# Shaping a minibinder around a Flavobacterium tyrosine

A tyrosine projects from a helix of the target, an IPExxxVDY family protein from Flavobacterium sp., offering both an aromatic face and a hydroxyl group. An 85-residue helical minibinder is modelled against it. All structures and effects described here come from calculation, and none has been measured in the laboratory.

Target sequence, possibly a single domain of the protein: MAIHRLYIDEFESTNYFLIAIHTNLEDFRLGYFINKSLDLELKKNPTDIPIESKEGKTNFARFEFNDENKAINWNLIENKSQIITQNKNSTIDLFADVKIQTLKKVYLLPEFKKVDFFLKVNYDDEIKISELINKLNKIEQISTIYQIDINNIKNKNNLIF

Starting binder: GEGEEEGEEEEEKERLKPLYEILYEIFEKIADKLEEAAKGSKNKAKAKEKVLKIFWIMSQKQDPDKAVIQILDLIKEILELLAED

The two are predicted to dock like this:
């Protein structure tokens, strides 16, 4: 919910790591390998992340695991989605009644268009991010993993859900 | 339901996770090969959806007996889709 996102941002903006993941894996495959590598129980959350953009409303899938024993909340989040638009690539066209549909790529964080997934790690105590990245790098099907500097995120509100 | 000793069952569950990891590794390989075999099939999209369901089931870490049955059913369904070619 949008109201809930605003309140979360006020409480959590300084206590998370954001990890960028580049991979050709689909979300369920990636979730499986992350669960195996980190001993997590990421599960598809029935509530997608709703984002409004100039192209319209779209939803981004996420997998969540709330580790109450360690007070760590994990979210694997899609960065890339698609929206169907009824646009033309040219001037006004008499064929507008035919409705030309196109698929436009939309991003959860448009400043990071090449990133396929984010792993957001919310914590109460310090976590050794380097150990986390080392374990994720052992996943053969992941091309690149790195931590995103939270200060470089322009669309932080999109990470509140 | 076994109804056996909760303490022993609790330890056995922790030790059985490596066994199910081995089984899931086998299912990973089978699912990948079935999707590859489906690339030329008229049912490629349907086969891929079922492959993704297999990975979804494996990621849940819930009832392993139920998971194995569901995965085997999905493998059977993919094989039937490929046989339609």
């Amino acid at each position: 919910m949008a109201i809930h996102r605003l309140y979360i941002d006020e409480f959590e903006s300084t206590n998370y790591f954001l990890i960028a993941i580049h991979t050709n894996l689909e979300d369920f495959r990636l979730g499986y390998f992350i669960n195996k590598s980190l001993d997590l129980e990421l599960k598809k959350n029935p509530t997608d992340i709703p984002i409004e953009s100039k192209e319209g409303k779209t939803n981004f899938a996420r997998f969540e695991f709330n580790d109450e024993n360690k007070a760590i909340n994990w979210n694997l989040i899609e960065n890339k989605s698609q929206i169907i638009t009824q646009n033309k690539n040219s001037t006004i066209d008499l064929f507008a009644d035919v409705k030309i549909q196109t698929l436009k790529k939309v991003y959860l964080l448009p400043e990071f268009k090449k990133v396929d997934f984010f792993l957001k790690v919310n914590y109460d105590d310090e976590i050794k991010i380097s150990e986390l990245i080392n374990k994720l790098n052992k996943i053969e099907q992941i091309s690149t993993i790195y931590q995103i500097d939270i200060n470089n995120i322009k669309n932080k509100n999109n990470l509140i859900f | 339901g076994e109804g056996e000793e909760e303490g022993e069952e609790e330890e056995e569950k922790e030790r059985l996770k490596p066994l199910y990891e081995i089984l899931y590794e086998i299912f990973e390989k089978i699912a990948d090969k079935l999707e590859e075999a489906a690339k030329g099939s008229k049912n490629k999209a349907k086969a891929k959806e079922k492959v993704l369901k297999i990975f979804w089931i494996m990621s849940q870490k819930q009832d392993p007996d139920k998971a194995v049955i569901q995965i085997l059913d999905l493998i059977k369904e993919i094989l039937e889709l490929l046989a339609e070619d």

That tyrosine is target Tyr32. Its neighbors include Phe28 and Phe33, the positively charged Arg29 and Lys36, and loops bearing Glu26, Asp39, Glu41 and Lys43. Every substitution below is in the binder. Each variant is built from the running best, initially the starting binder, and compared with it.

## The aromatic patch and its flanking charges

The first variant changes phenylalanine 55 to histidine and tryptophan 56 to tyrosine, both in helix 2, and is predicted to diminish binding. In the starting design, Phe55 lies against target Phe28, Arg29 and Tyr32, while Trp56 leans on target Phe28. The variant has no reliable modelled placement, so its contacts are unknown. Both replacements are smaller and more polar, which may suit an aromatic patch poorly.

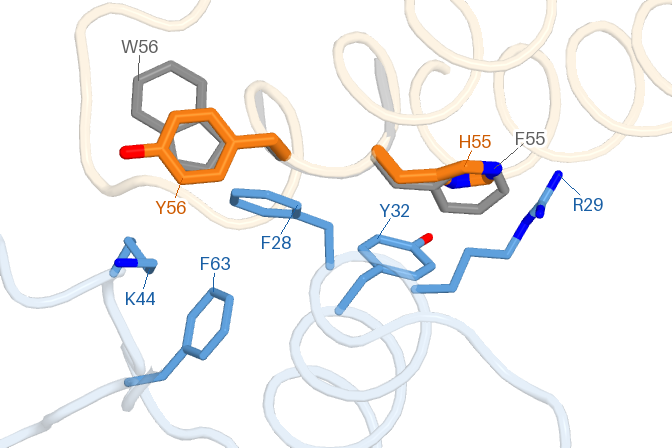
Phenylalanine 55 to histidine and tryptophan 56 to tyrosine, overlaid on the earlier pose near target Phe28, Arg29 and Tyr32, with old side chains gray, new ones orange and target residues blue. Each close-up shows one of several predicted models, with close polar atoms joined by dashes; the text goes by what most predictions agree on, which may be fewer bonds.

With tyrosine 24 to lysine and glutamate 28 to glutamine in helix 1, plus serine 59 to threonine in helix 2, predicted affinity is lower. All three original residues touch target Tyr32. Glu28 hydrogen-bonds to it, rests against target Phe33 and forms a salt bridge with target Lys36. Glutamine keeps the length but lacks the charge for that bridge, lysine removes a ring, and threonine adds bulk. The variant cannot be positioned with confidence, so any of these could be responsible.

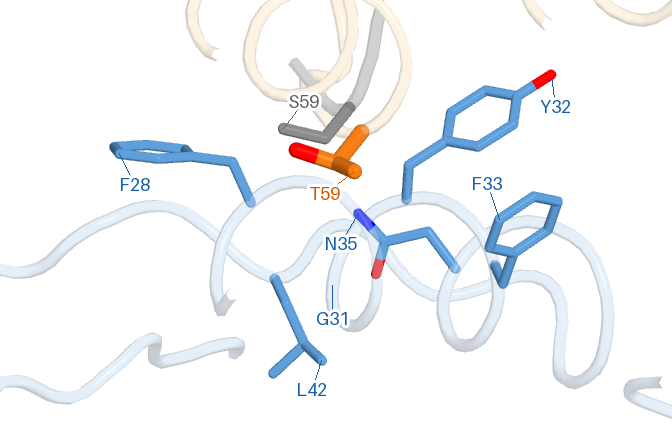
Serine 59 to threonine, overlaid on the earlier pose, with target Tyr32, Asn35 and their neighbors.

Next come glutamate 25 to glutamine and glutamate 28 to aspartate in helix 1, with glutamine 60 to phenylalanine in the loop after helix 2. Together they are predicted to diminish binding. Glu25 only grazes target Tyr32, and Gln60 lies against target Lys43. Aspartate retains the charge of Glu28 but is one methylene shorter, so it may fail to reach the same partners. No dependable pose is available to check this.

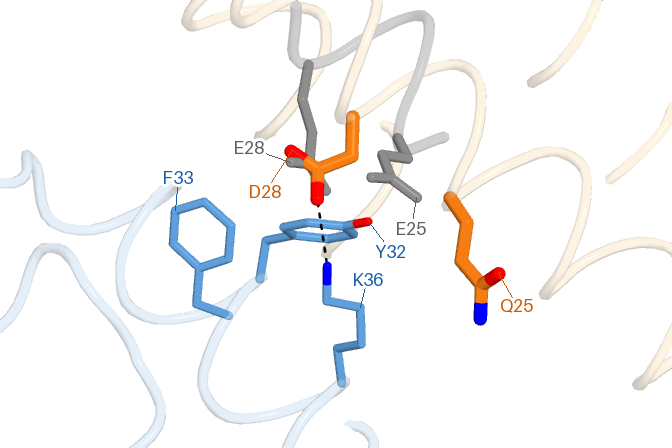
Glutamate 28 to aspartate and glutamate 25 to glutamine beside target Tyr32, Phe33 and Lys36.

Combining aspartate 32 to lysine in helix 1 with tryptophan 56 to tyrosine and methionine 58 to leucine in helix 2 gives lower predicted affinity. Binder Asp32 forms a salt bridge with target Arg29, where a lysine would bring like charges together. The other substitutions shrink the ring against target Phe28 and put a branched side chain in place of the flexible one against target Tyr32. Charge repulsion is a plausible cause, though the variant's placement is uncertain.

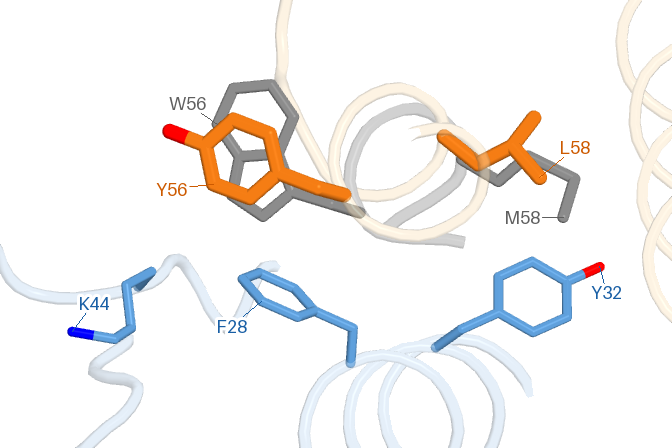
Tryptophan 56 to tyrosine and methionine 58 to leucine, overlaid on the earlier pose near target Phe28, Tyr32 and Lys44.

Glutamate 28 to aspartate returns alongside glutamate 35 to glutamine, also in helix 1, and the pair is predicted to diminish binding. Binder Glu35 forms a salt bridge with target Arg29 while sitting near the like charge of target Glu26. A neutral amide would remove the attraction along with the repulsion. With position 28 also shortened and no trustworthy pose, the two effects cannot be separated. The starting design remains the running best.

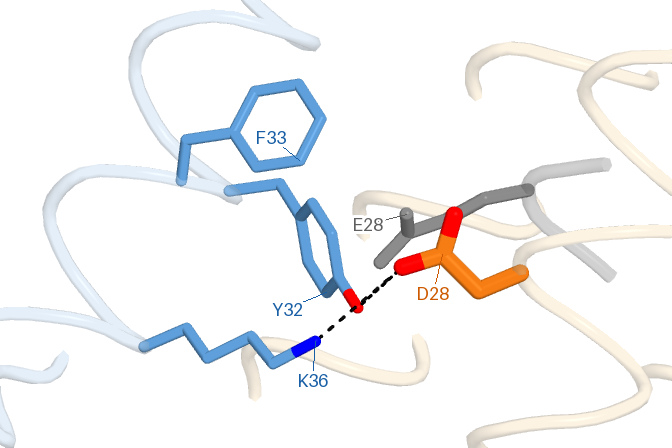
Glutamate 28 to aspartate near target Tyr32, Phe33 and Lys36.

## The Glu26 edge of the target and the binder's outlying positions

Changing valine 51 to isoleucine in helix 2 and isoleucine 71 to valine in helix 3 is predicted to boost binding. Val51 just brushes target Arg29, Ile51 makes no persistent target contact, and position 71 makes none in either form. The contacts do not explain the gain, although moving a methyl group from one helix to another might adjust how the binder's helices fit together. Both substitutions are carried forward in the new running best.

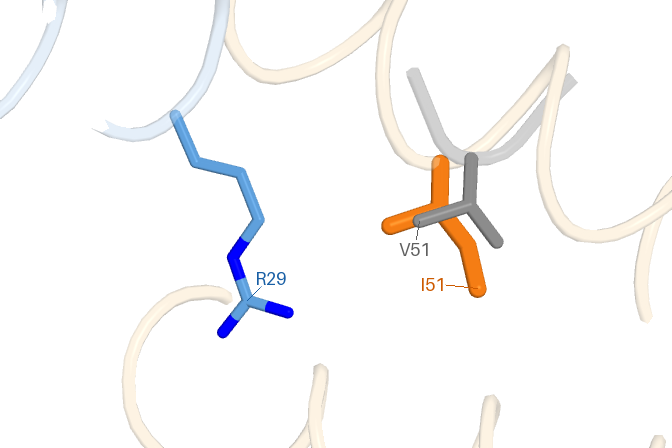
Valine 51 to isoleucine near target Arg29.

For glutamate 35 to aspartate in helix 1 with lysine 48 to methionine in helix 2, predicted affinity is much lower. Lys48 lies along target Glu26 and forms a salt bridge with it, which uncharged methionine cannot do. Aspartate may also be too short to preserve the link from position 35 to target Arg29. Neighboring charge pairs could thus fail together, but the model offers no credible pose to confirm it.

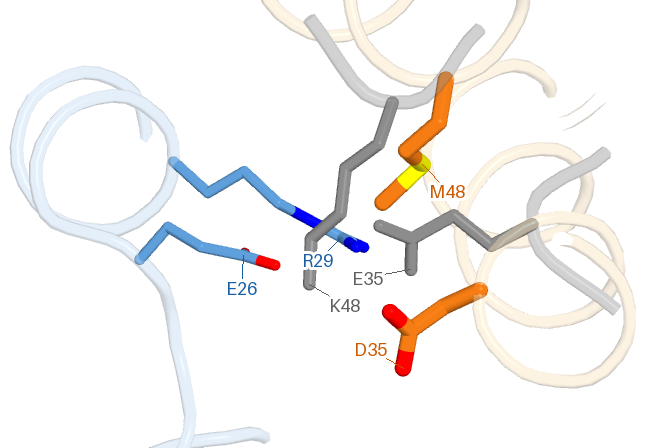
Glutamate 35 to aspartate and lysine 48 to methionine, overlaid on the earlier pose beside target Glu26 and Arg29.

Isoleucine 22 to lysine and leucine 23 to isoleucine, both in helix 1, leave predicted affinity essentially unchanged. Neither position maintains contact with the target before or after, which may be why even a new charge is tolerated. The running best stays as it is.

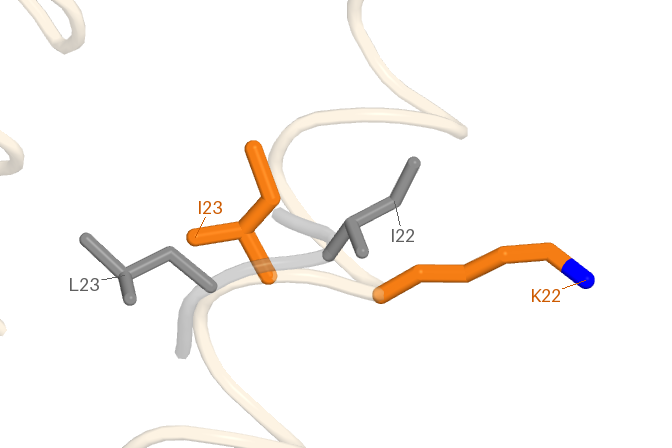
Isoleucine 22 to lysine and leucine 23 to isoleucine, with no target residue near enough to be drawn.

Another variant joins glutamate 5 to glycine in the N-terminal loop, lysine 33 to valine in helix 1 and leucine 52 to lysine in helix 2. It is predicted to boost binding substantially. Of these positions, only 52 consistently meets the target: the leucine touches target Glu26 and Arg29, whereas the lysine lies against target Phe28. Lysine's long hydrocarbon stem can cover a ring while leaving its charged tip in water.

The neighbors rearrange too. Binder Lys48 and Phe55 gain contact with target Phe28, giving up close packing with target Glu26 and Phe33, respectively. Binder Trp56 moves from target Phe28 to Lys43. Better coverage of Phe28 may underlie the gain, but no substitution is tested alone. All three are carried forward in the new running best.

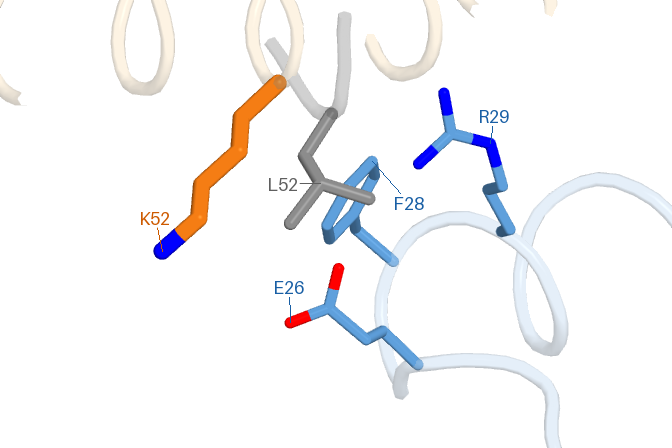
Leucine 52 to lysine among target Glu26, Phe28 and Arg29.

## Between the target's Arg29 and Lys36

Glutamate 25 to aspartate and aspartate 32 to valine, both in helix 1, are predicted to diminish binding. Position 25 goes from skimming target Lys36 to forming a salt bridge with it, while valine loses the bridge to target Arg29. Binder Glu28 then pairs with Arg29, abandoning Lys36 and its hydrogen bond to target Tyr32. Both positive residues still have partners, so the cost may lie in displacing Glu28.

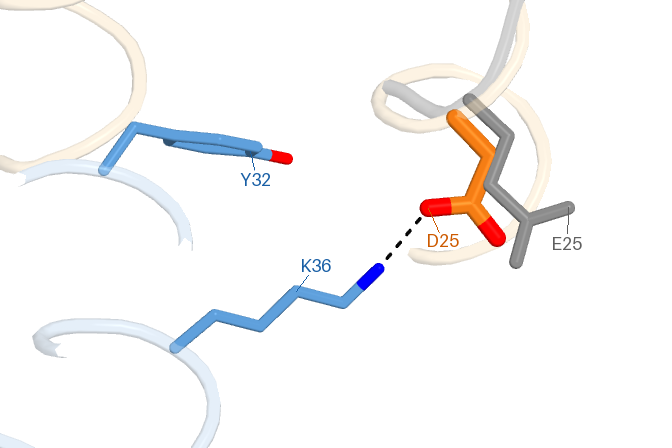
Glutamate 25 to aspartate beside target Tyr32 and Lys36.

Predicted affinity is lower with glutamate 28 to aspartate in helix 1, lysine 52 to histidine in helix 2 and glutamine 60 to arginine in the following loop. Asp28 bridges to target Arg29 in place of the glutamate's contacts with target Tyr32, Phe33 and Lys36, supporting the idea that length matters here. His52 still meets target Phe28, which gains binder Ile51 as a partner but loses Lys48. Position 60 only brushes target Glu41 in either form.

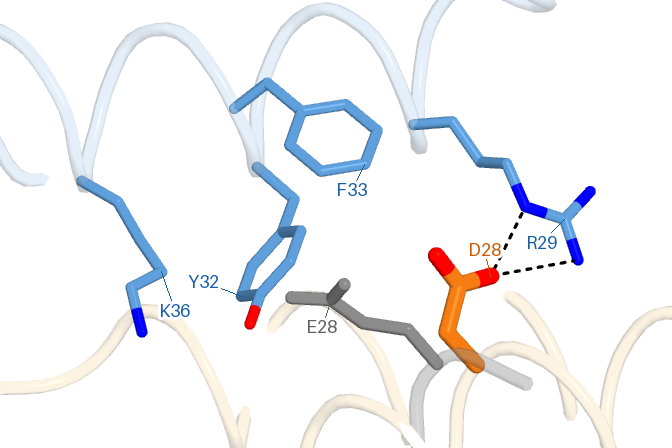
Glutamate 28 to aspartate with target Arg29, Tyr32, Phe33 and Lys36.

A related variant carries glutamate 28 to asparagine in helix 1, with lysine 48 to leucine and lysine 52 to histidine in helix 2, and is predicted to diminish binding. Asn28 trades the glutamate's network for a hydrogen bond to target Arg29. Leu48 holds neither target Glu26 nor Phe28, though His52 stays on that ring. The binder shifts and its Tyr24 settles against target Tyr32 and Phe33, apparently too little to offset the lost salt bridges.

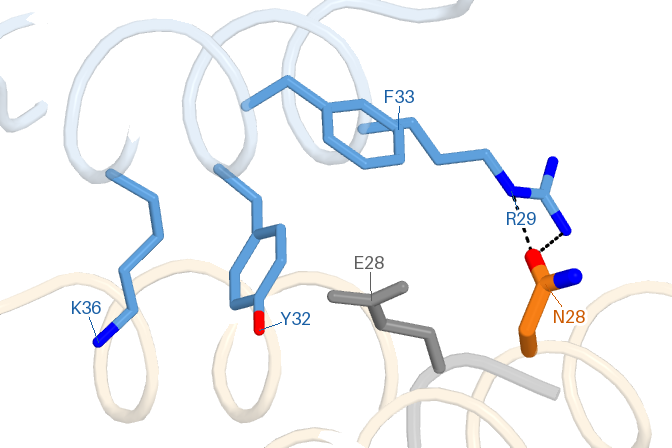
Glutamate 28 to asparagine near target Arg29, Tyr32, Phe33 and Lys36.

## Around the target's Phe28 and the neighboring loop

When isoleucine 51 to valine accompanies lysine 52 to aspartate in helix 2, predicted affinity is far lower. Position 51 remains marginal, losing only a faint touch on target Phe28. Asp52 keeps contact with that ring and gains a salt bridge to target Arg29, but sits near the negative target Glu26. Binder Lys48 also leaves Phe28, and Lys61 loses its backbone hydrogen bond to target Glu41. Repulsion and these losses may outweigh the new bridge, and undoing the earlier substitution at 51 could contribute.

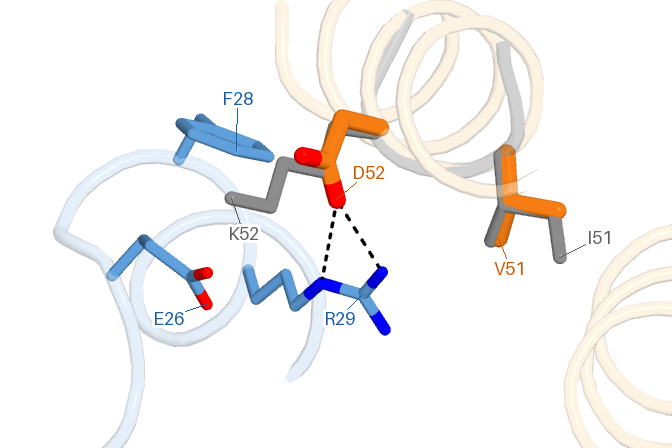
Lysine 52 to aspartate and isoleucine 51 to valine near target Glu26, Phe28 and Arg29, with the old binder overlaid on the new pose.

Glutamate 28 to histidine and aspartate 32 to glutamine in helix 1, with lysine 52 to glycine in helix 2, are predicted to diminish binding sharply. The binder adopts a different pose, with His28 and Gln32 against target Lys114 and Gly52 skimming target Thr144, Ile145 and Tyr146. Without the acids that pair with target Lys36 and Arg29, or a side chain at 52 for target Phe28, the original site probably has too little to hold.

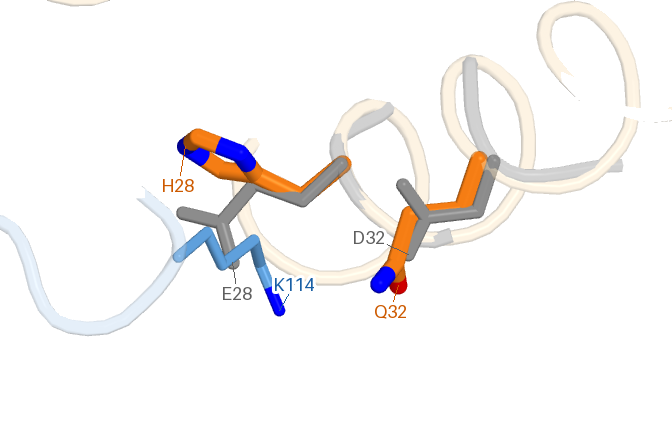
Glutamate 28 to histidine and aspartate 32 to glutamine beside target Lys114, with the old binder overlaid on the new pose.

Phenylalanine 55 to tyrosine in helix 2, with glutamine 60 to asparagine and lysine 61 to asparagine in the next loop, yields lower predicted affinity. Tyr55 preserves the ring's contacts and adds a hydrogen bond to target Arg29, while Asn60 gains one to target Lys43. Asn61, however, detaches. The lysine it replaces lies along target Asp39 and Glu41, forms a salt bridge with Asp39 and makes backbone hydrogen bonds with both. Losing this anchor is the likeliest cost, so the tyrosine itself may be harmless.

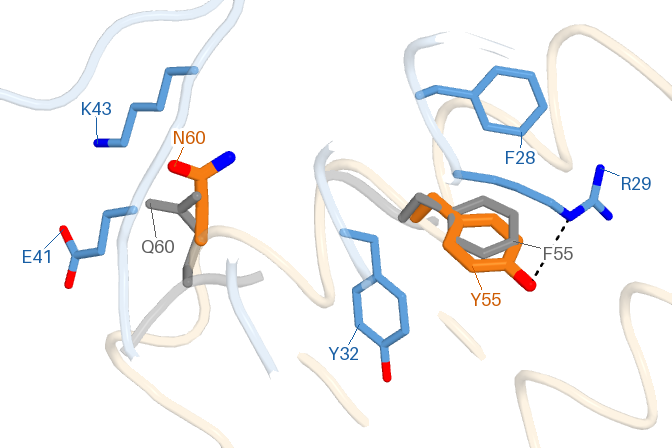
Phenylalanine 55 to tyrosine and glutamine 60 to asparagine with target Phe28, Arg29, Tyr32, Glu41 and Lys43.

In helix 1, glutamate 25 to arginine, alanine 31 to serine and glutamate 35 to lysine are predicted to diminish binding greatly. Positions 25 and 31 stay in light contact with target Lys36 and Arg29, respectively. Lys35 bridges to target Glu26 but now brings a like charge to Arg29, and binder Lys48 loses both Glu26 and Phe28. Reversing the charge at 35 appears to swap one repulsion for another while taking Lys48's partner.

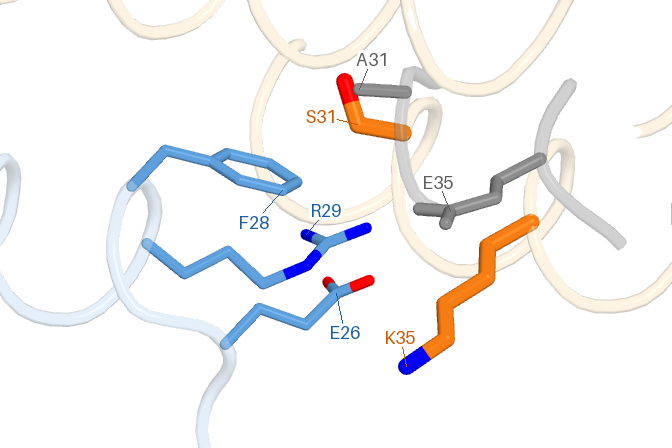
Glutamate 35 to lysine and alanine 31 to serine near target Glu26, Phe28 and Arg29.

With tyrosine 24 to aspartate in helix 1 and phenylalanine 55 to valine in helix 2, predicted affinity is much lower. Where Tyr24 only grazes target Tyr32, Asp24 hydrogen-bonds to it and bridges to target Lys36. Binder Glu28 loses both of those partners, so the new bonds largely replace existing ones. Val55 still touches target Phe28 and Tyr32 but no longer Arg29, suggesting that it underfills the space a ring occupies.

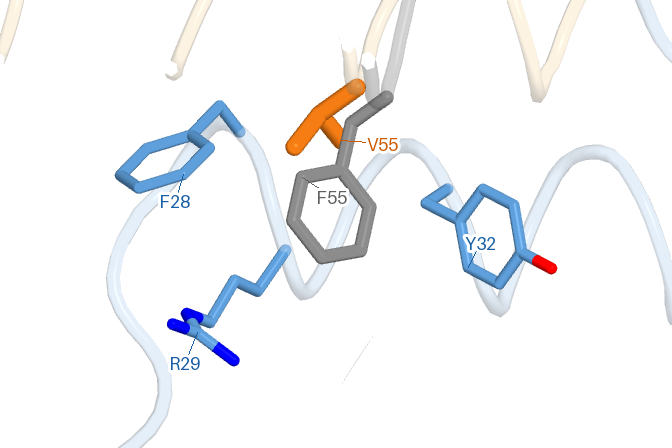
Phenylalanine 55 to valine among target Phe28, Arg29 and Tyr32.

## The interface as a whole

The best design overall carries glutamate 5 to glycine, lysine 33 to valine, valine 51 to isoleucine, leucine 52 to lysine and isoleucine 71 to valine. Its predicted affinity is far higher than that of the starting binder, and its interface is modelled with confidence.

Final binder: GEGEGEGEEEEEKERLKPLYEILYEIFEKIADVLEEAAKGSKNKAKAKEKIKKIFWIMSQKQDPDKAVIQVLDLIKEILELLAED

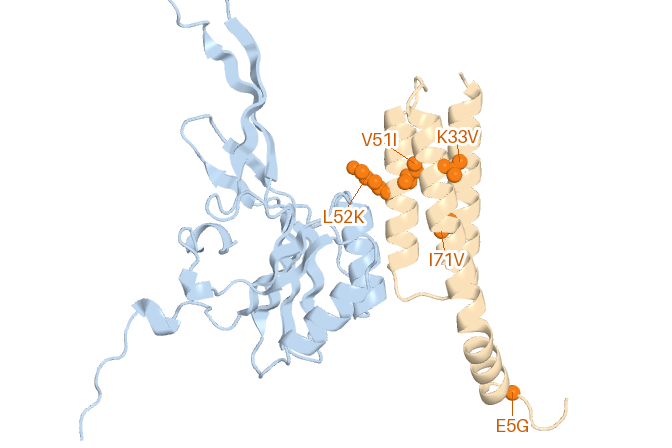
The whole final complex, with the target pale blue, the binder pale orange and side chains that differ from the start as orange spheres.

Because substitutions come in groups, the preference at any one position is an inference. At the center, the predictions favor a large aromatic side chain at binder position 55, spanning target Phe28, Arg29 and Tyr32. They favor glutamate at 28, long enough to reach target Tyr32 and Lys36, and the acids Asp32 and Glu35 facing target Arg29. Long, positive side chains suit the edges: Lys48 for target Glu26 and Phe28, Lys52 for Phe28, and Lys61 for the loop at Asp39 and Glu41. Binder Trp56, Met58 and Ser59 complete the surface against target Lys43, Tyr32 and Asn35, respectively.

The predictions disfavor shortening or neutralizing binder Glu28, placing positive charge beside target Arg29, putting an acid at 52, shrinking Phe55 and removing the lysines at 48 or 61. They also argue against adding a salt bridge or hydrogen bond that takes its partner from a residue already well placed.